# Shaping a minibinder for a YqcC-like protein

Our target is a YqcC-like domain-containing protein from Thalassolituus, possibly just one domain of it. The site is a largely helical surface, where aromatic and aliphatic side chains lie beside loops and polar residues.

Here is the target: MSTQHSLLASYLLKLESALQQHELWSTDSPSALQLSSLQPFCVDTLTIEQWLQYILIPRFSALVATGADLPIIPADNGMAGMADIAFNQRNIRANEVVDLIRAIDSLLEAPWP

And here is our starting minibinder, 77 residues long: DWWDWWIKVLIQMIIALLKALREIRKKRGKLTPEERKNKRKLIKLAKKYIRRLAEHNPENREEAKEYLEEVEELEED

This is the structural model for those sequences.
């Protein structure tokens, strides 16, 4: 397991914990209707915290578990920025969650090809 | 292709946020100055990613055109 995979694993665990502590983690499964737009990944039917819980964390955890190549996020891309906007629009104070997303952004950031 | 997959996810997240702003405007009648600033940032970023999607692989051009039409509708709203 590479250093990058180890850091990502750590950030994913912390992200799950932070979502739980901010009451943004659900024990319910997404409905069949919400899952029907899985391609591309239900972003139009899920909240940002549901997307993190049901799409990002499981997908990246699987990549870590298998040792697969990690995705490269473009340098000026910001999941953290989008999450910050999404939470602010709903008056949700979740700076810890946004900071962990920013750490993941920074870990996976590379120049555009 | 992870790059194509990831950029499409990002474009759709931006579109979802723009749709949320549209619903706020419909309910309230007006966006705050901060919300208008966020809308402009999201539009600019979406157009940048859509352009990159089409440039990366010609097979993405039709899908990128569809995303751009949707973003332009949300911009005019």
């Amino acid at each position: 397991m590479s250093t990058q995979h180890s850091l990502l694993a750590s950030y994913l665990l912390k992200l799950e914990s932070a979502l739980q502590q901010h009451e943004l983690w659900s024990t319910d499964s997404p409905s069949a209707l919400q899952l029907s737009s899985l391609q591309p990944f239900c972003v139009d039917t899920l909240t940002i915290e549901q997307w993190l819980q049901y799409i990002l964390i499981p997908r990246f955890s699987a990549l870590v578990a298998t040792g697969a190549d990690l995705p490269i996020i473009p340098a000026d891309n910001g999941m953290a920025g989008m999450a910050d906007i999404a939470f602010n629009q709903r008056n949700i104070r979740a700076n810890e969650v946004v900071d962990l997303i920013r750490a993941i952004d920074s870990l996976l950031e590379a120049p555009w090809p | 292709d992870w790059w194509d997959w990831w950029i499409k996810v990002l474009i759709q997240m931006i579109i979802a946020l723009l749709k949320a702003l549209r619903e706020i405007r419909k309910k309230r009648g007006k966006l705050t100055p901060e919300e208008r600033k966020n809308k402009r940032k999201l539009i600019k970023l979406a157009k940048k990613y859509i352009r990159r999607l089409a440039e990366h692989n010609p097979e993405n051009r039709e899908e990128a055109k569809e995303y751009l039409e949707e973003v332009e509708e949300l911009e005019e709203d």

Helix 1 of the binder lies across target residues including F41, W51, F60, M79 and M82, while helix 2 reaches the target's D76, I85 and W112. All the structures and binding changes you will see are computed, not measured. Each round makes one mutation in the best design so far, so try guessing as we go.

## Round 1: M13W

We begin in helix 1, where the binder's M13 rests against the target's W51 and M82. When introduced into this binder, M13W has essentially no effect on predicted binding. The tryptophan keeps target W51 and trades M82 for V43, T47 and I48, so gains and losses may cancel. We keep methionine.

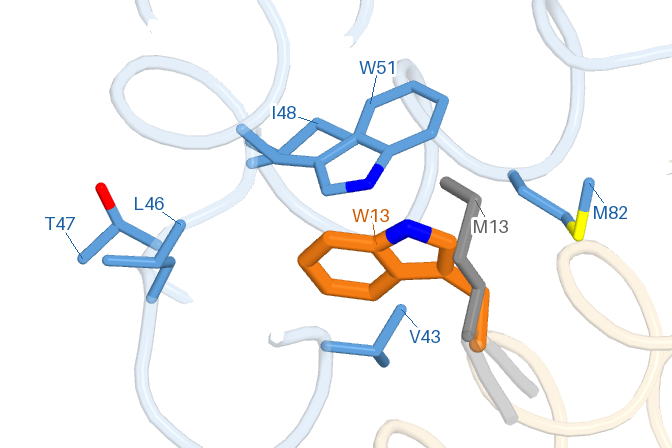
M13W, with the old side chain gray, the new one orange, and target residues including V43, I48, W51 and M82 blue. Throughout, dashed lines are the polar contacts of just the one model drawn; only those that persist from model to model count as bonds in the text.

## Round 2: R52K

On helix 2, the binder's R52 leans on target W112. With R52K in place, the binder is predicted to hold the target much as before. Lysine meets the same tryptophan, suggesting that either long, positive side chain serves here. Arginine stays.

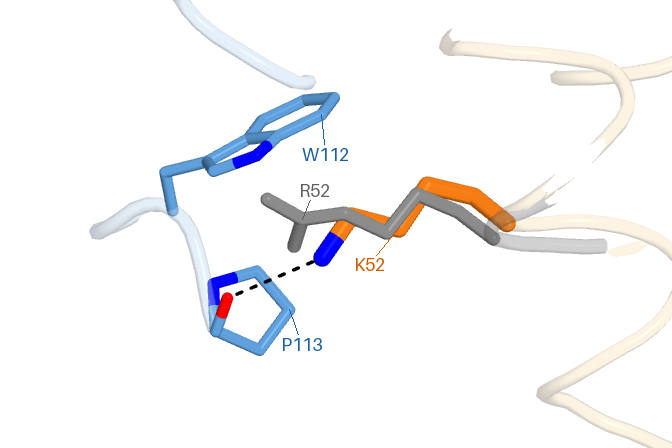
R52K beside the target's W112 and P113.

## Round 3: L45Y

Also on helix 2, the binder's L45 only grazes target D76. L45Y is worth a look, because the added bulk hardly moves predicted binding. Tyrosine settles against target N77, and binder Y49 gains a hydrogen bond to that residue's backbone. These contacts apparently bring no net benefit, so we keep leucine.

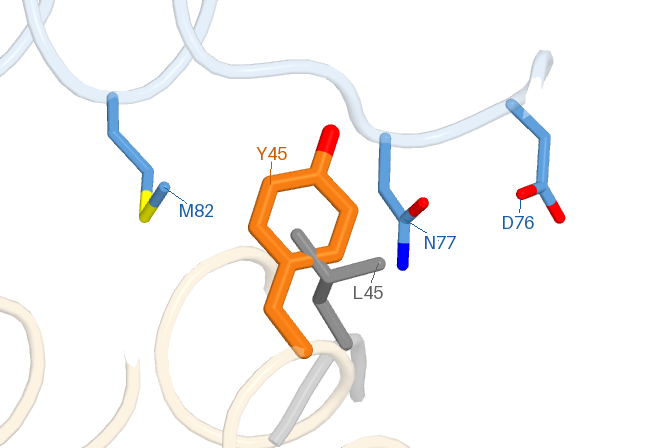
L45Y with target residues D76, N77 and M82.

## Round 4: L21V

Now we shorten L21, which touches target Q89 from the binder's first helix. After L21V, the predicted affinity is about the same. Valine scarcely reaches Q89, while binder W3 picks up target I72. Perhaps a leucine against a polar residue contributes little to begin with. We leave the design alone.

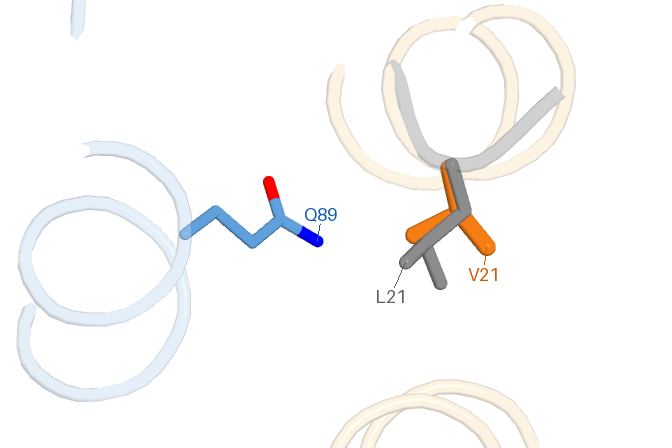
L21V next to the target's Q89.

## Round 5: L10D

The binder's L10, in helix 1, sits against target M82. L10D, applied to this design, yields a far looser predicted binder. The variant cannot be placed reliably, so we have no new contacts to read. The likely problem is the cost of stripping water from a charged group on a hydrophobic face. Leucine stays.

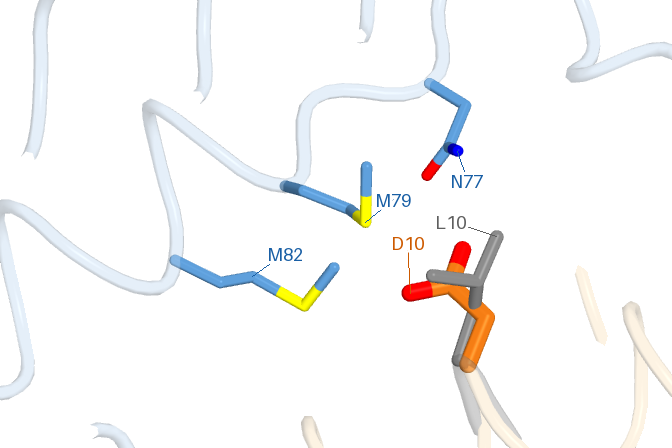
L10D laid onto the earlier design's pose, with target N77, M79 and M82.

## Round 6: K48D

K48, on the binder's second helix, forms a salt bridge with target D76, and we reverse its charge. Introduced here, K48D leaves predicted binding about where it was. The aspartate finds no lasting partner on the target. That suggests the bridge is worth little, as is common when water competes for the charges. We retain lysine.

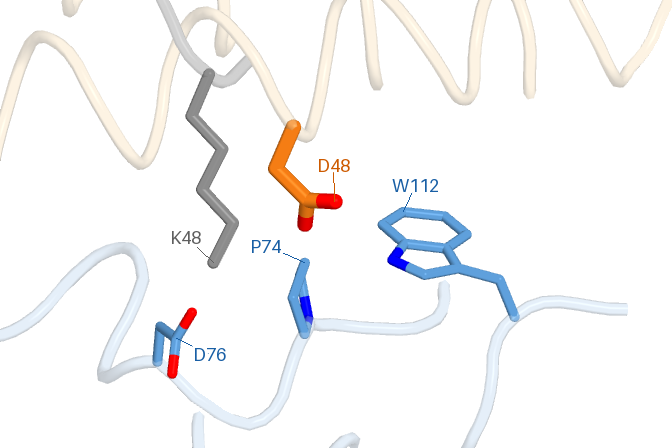
K48D with the target's P74, D76 and W112.

## Round 7: K48N

Next, that same lysine, paired with target D76, becomes a neutral asparagine. Once K48N is made, the binder is expected to bind about as before. Asparagine hydrogen-bonds to target N77, and binder A16 meets target D44. Again the salt bridge looks dispensable, and our starting sequence remains the best design so far.

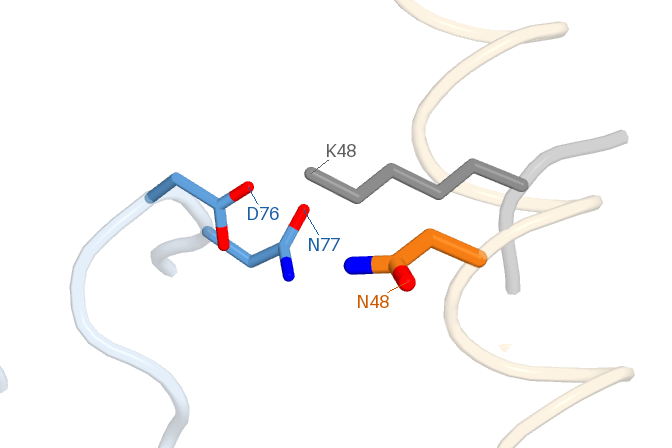
K48N alongside target residues D76 and N77.

## Round 8: N38E

The binder's N38, in helix 2, lies against target I85. N38E deserves a look, because it impairs predicted binding. Glutamate still touches I85, binder W3 gains target I72, and binder W5 and V9 gain target P40. The contacts don't explain the loss, though a charge may be unwelcome beside isoleucine. We keep asparagine.

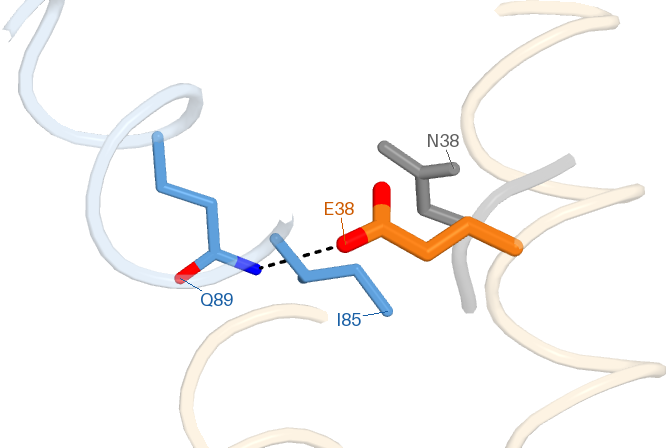
N38E with the target's I85 and Q89.

## Round 9: L17R

Back on helix 1, the binder's L17 nestles against target M82 and A86. After L17R, the computed affinity is lower, and no dependable pose emerges. Arginine is probably too long and too polar for this nonpolar patch, so leucine stays.

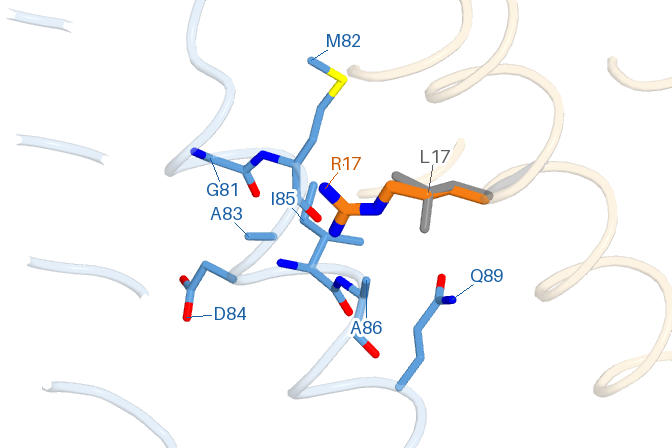
L17R superimposed on the earlier design's pose, with target residues including M82, I85, A86 and Q89.

## Round 10: W5N

Near the start of helix 1, the binder's W5 contacts target F41 and R59. W5N, applied here, yields a far tighter predicted binder. Asparagine only brushes R59, but the pose shifts. Binder W6 now reaches target R59, binder V9 meets target I55, and binder Q12 hydrogen-bonds to the backbone of target P40. Plausibly, the bulky ring was keeping its neighbors from seating well. We carry W5N forward.

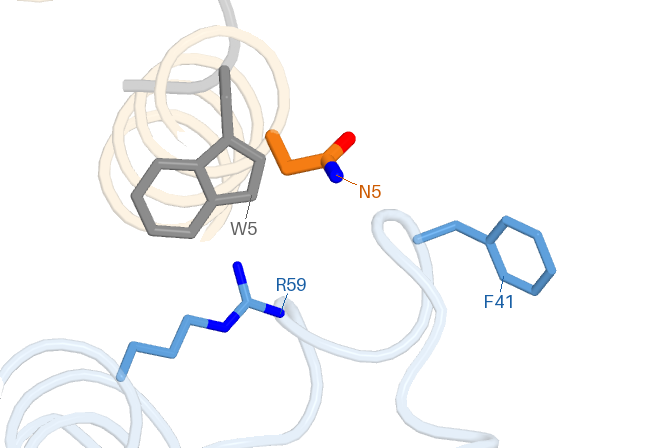
W5N beside target residues F41 and R59.

## Round 11: N38E

With W5N in place, we revisit the binder's N38, the helix 2 neighbor of target I85. When introduced into this binder, N38E severely impairs predicted binding. This time the complex has no trustworthy arrangement. A longer, negative side chain may again be the trouble, and we discard it.

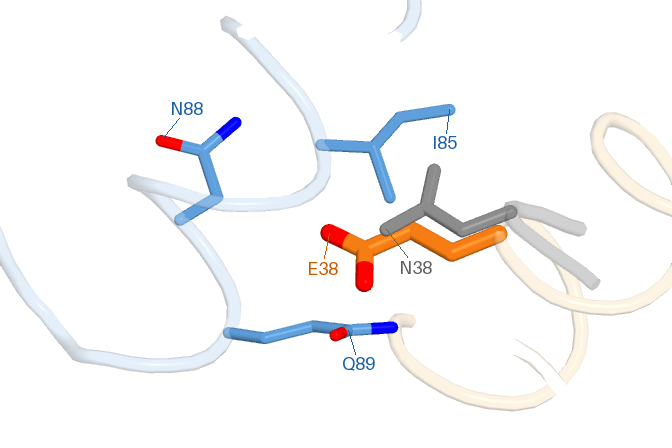
N38E with target residues I85, N88 and Q89.

## Round 12: N5R

The binder's new N5 makes only glancing contact with target R59. Once it becomes arginine, the binder is predicted to bind far more loosely. The arginine hydrogen-bonds to target Q39, but brings its positive charge close to R59. Binder W6 loses R59 and binder Q12 loses target P40, while binder I7 and R52 return to target W112, as at the start. Bulk and repulsion together may undo the better seating. We keep N5.

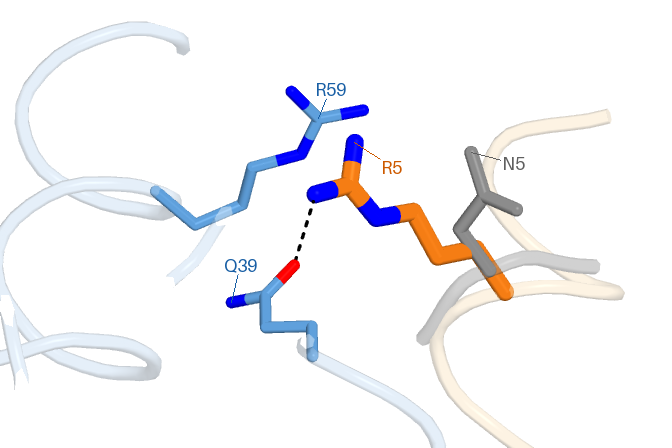
N5R with the target's Q39 and R59.

## Round 13: L45I

In the current pose, L45 on the binder's second helix rests on target G78. L45I is worth a look, because it improves predicted binding. Isoleucine covers target G78 and G81, binder K48 gains target A75, and binder Y49 gains target I73 and G78. In exchange, binder V9 and Q12 let go of target I55 and P40, respectively.

Glycines leave the backbone exposed, and isoleucine, which branches close to its own backbone, may fit that shallow surface snugly. The best design so far now carries W5N and L45I.

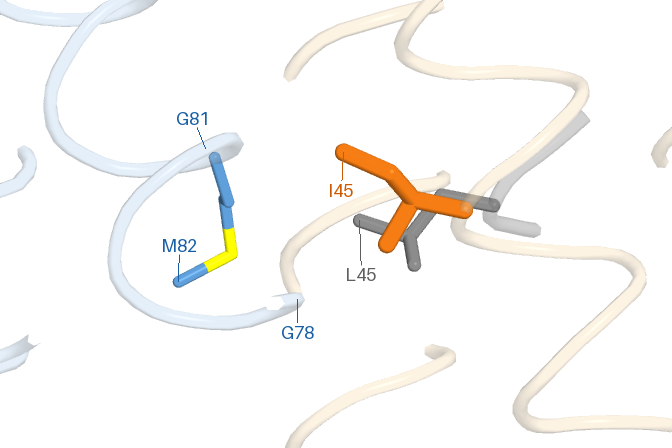
L45I against target residues G78, G81 and M82.

## Round 14: R52Y

The binder's R52 now hydrogen-bonds from helix 2 to the backbone of target P74. After R52Y, the modelled affinity is lower. Tyrosine lies against target I73 and P74, but the hydrogen bond is gone. Binder W3 and W6 gain contacts, while binder W2, M13 and L17 lose target P71, I48 and M82, respectively. A flexible, positive side chain, like arginine or the earlier lysine, may fit better than a rigid ring. Arginine stays.

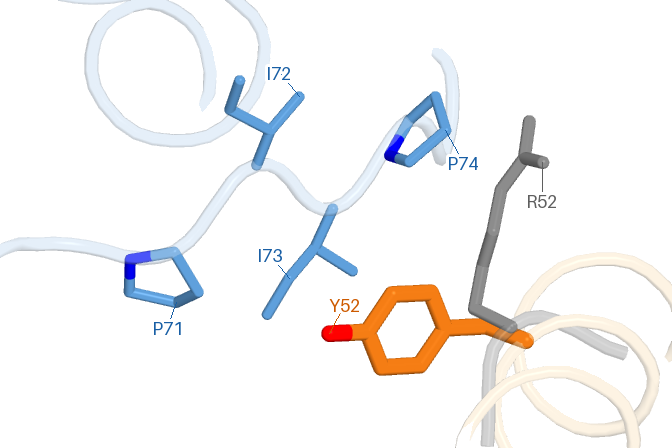
R52Y beside the target's P71, I72, I73 and P74.

## Round 15: W6F

W6, on the binder's first helix, sits among target W51, L56, R59, F60 and M79. W6F yields a binder predicted to be roughly equivalent to the best design so far. Phenylalanine holds on to target W51, F60 and M79, although binder V9 loses W51 and binder L17 loses target M82. A smaller aromatic ring seems to supply the packing that matters. We stay with tryptophan.

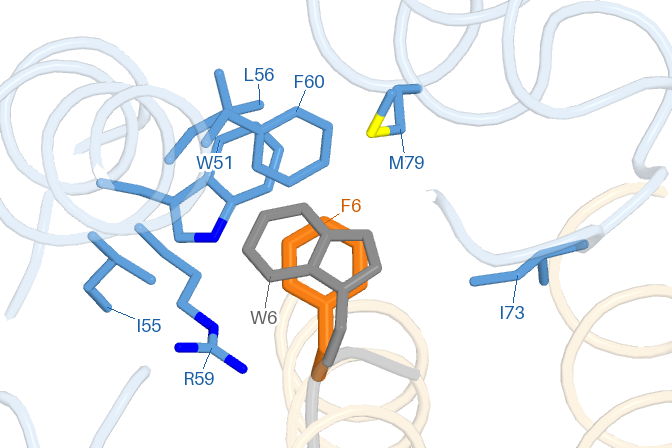
W6F among target residues including W51, L56, R59, F60 and M79.

## Round 16: K41R

The binder's K41, in helix 2, lies along target I85. When introduced into this binder, K41R greatly weakens predicted binding. Arginine leaves I85 and merely skims target N77 and G81. Binder W3, I45 and Y49 also lose target I73, G81 and G78, respectively. Since the charge is unchanged, shape is the likely cause: the broad guanidinium group may not fit where lysine does. We keep lysine.

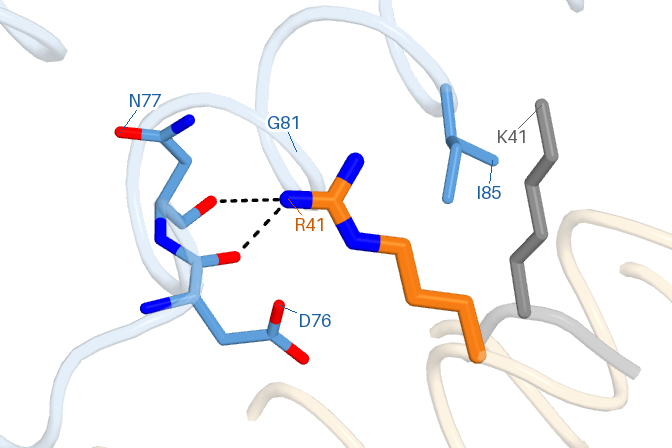
K41R with target residues D76, N77, G81 and I85.

## Round 17: N38E

We return to the binder's N38, still against target I85, now with both W5N and L45I present. Once N38E is made, the binder is predicted to hold the target far more loosely, and its placement is uncertain. As before, glutamate's charge or length probably suits this spot poorly. Asparagine stays.

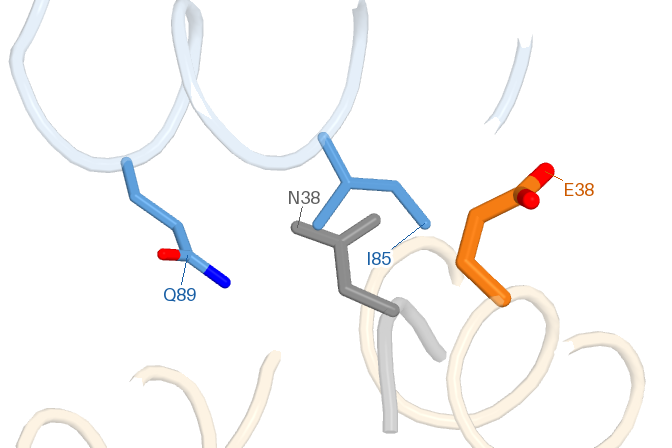
N38E near the target's I85 and Q89.

## What this target wants from a binder

The best design overall carries W5N and L45I. It is predicted to bind far better than the start, with a confidently modelled interface.

Here is its sequence: DWWDNWIKVLIQMIIALLKALREIRKKRGKLTPEERKNKRKLIKIAKKYIRRLAEHNPENREEAKEYLEEVEELEED

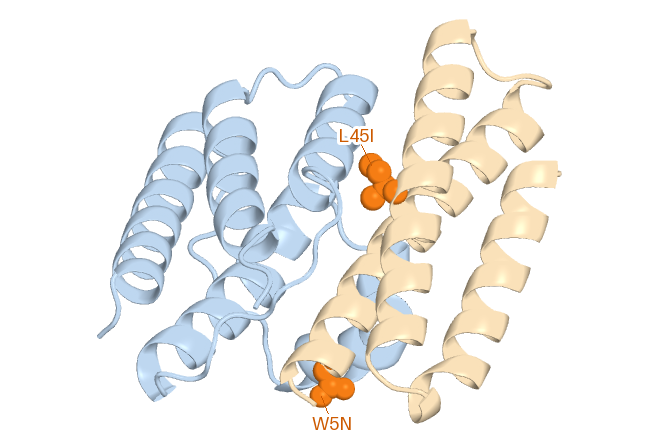
The whole final complex, with the target pale blue, the binder pale orange, and the side chains changed by W5N and L45I as orange spheres.

The predictions favor a hydrophobic face on helix 1. Binder W6, V9, L10, M13, I14 and L17 cover the target's surface around W51, F60, M79 and M82, while binder W2 and W3, both untested, reach the loop around target P71. Binder position 6 accepts tryptophan or phenylalanine, and position 13 accepts methionine or tryptophan in the starting design. Position 5, beside target R59, does best with small, neutral asparagine.

On helix 2, they favor isoleucine at 45 against the target's G78 and G81, asparagine at 38 and lysine at 41 against target I85, and arginine at 52 reaching the backbone of target P74. Binder positions 21 and 48 look forgiving, though we only test them before the pose shifts.

As for what to avoid in the binder, the predictions argue against charged replacements for L10 and L17, glutamate at 38, tryptophan or arginine at 5, tyrosine at 52, and even the seemingly mild swap to arginine at 41.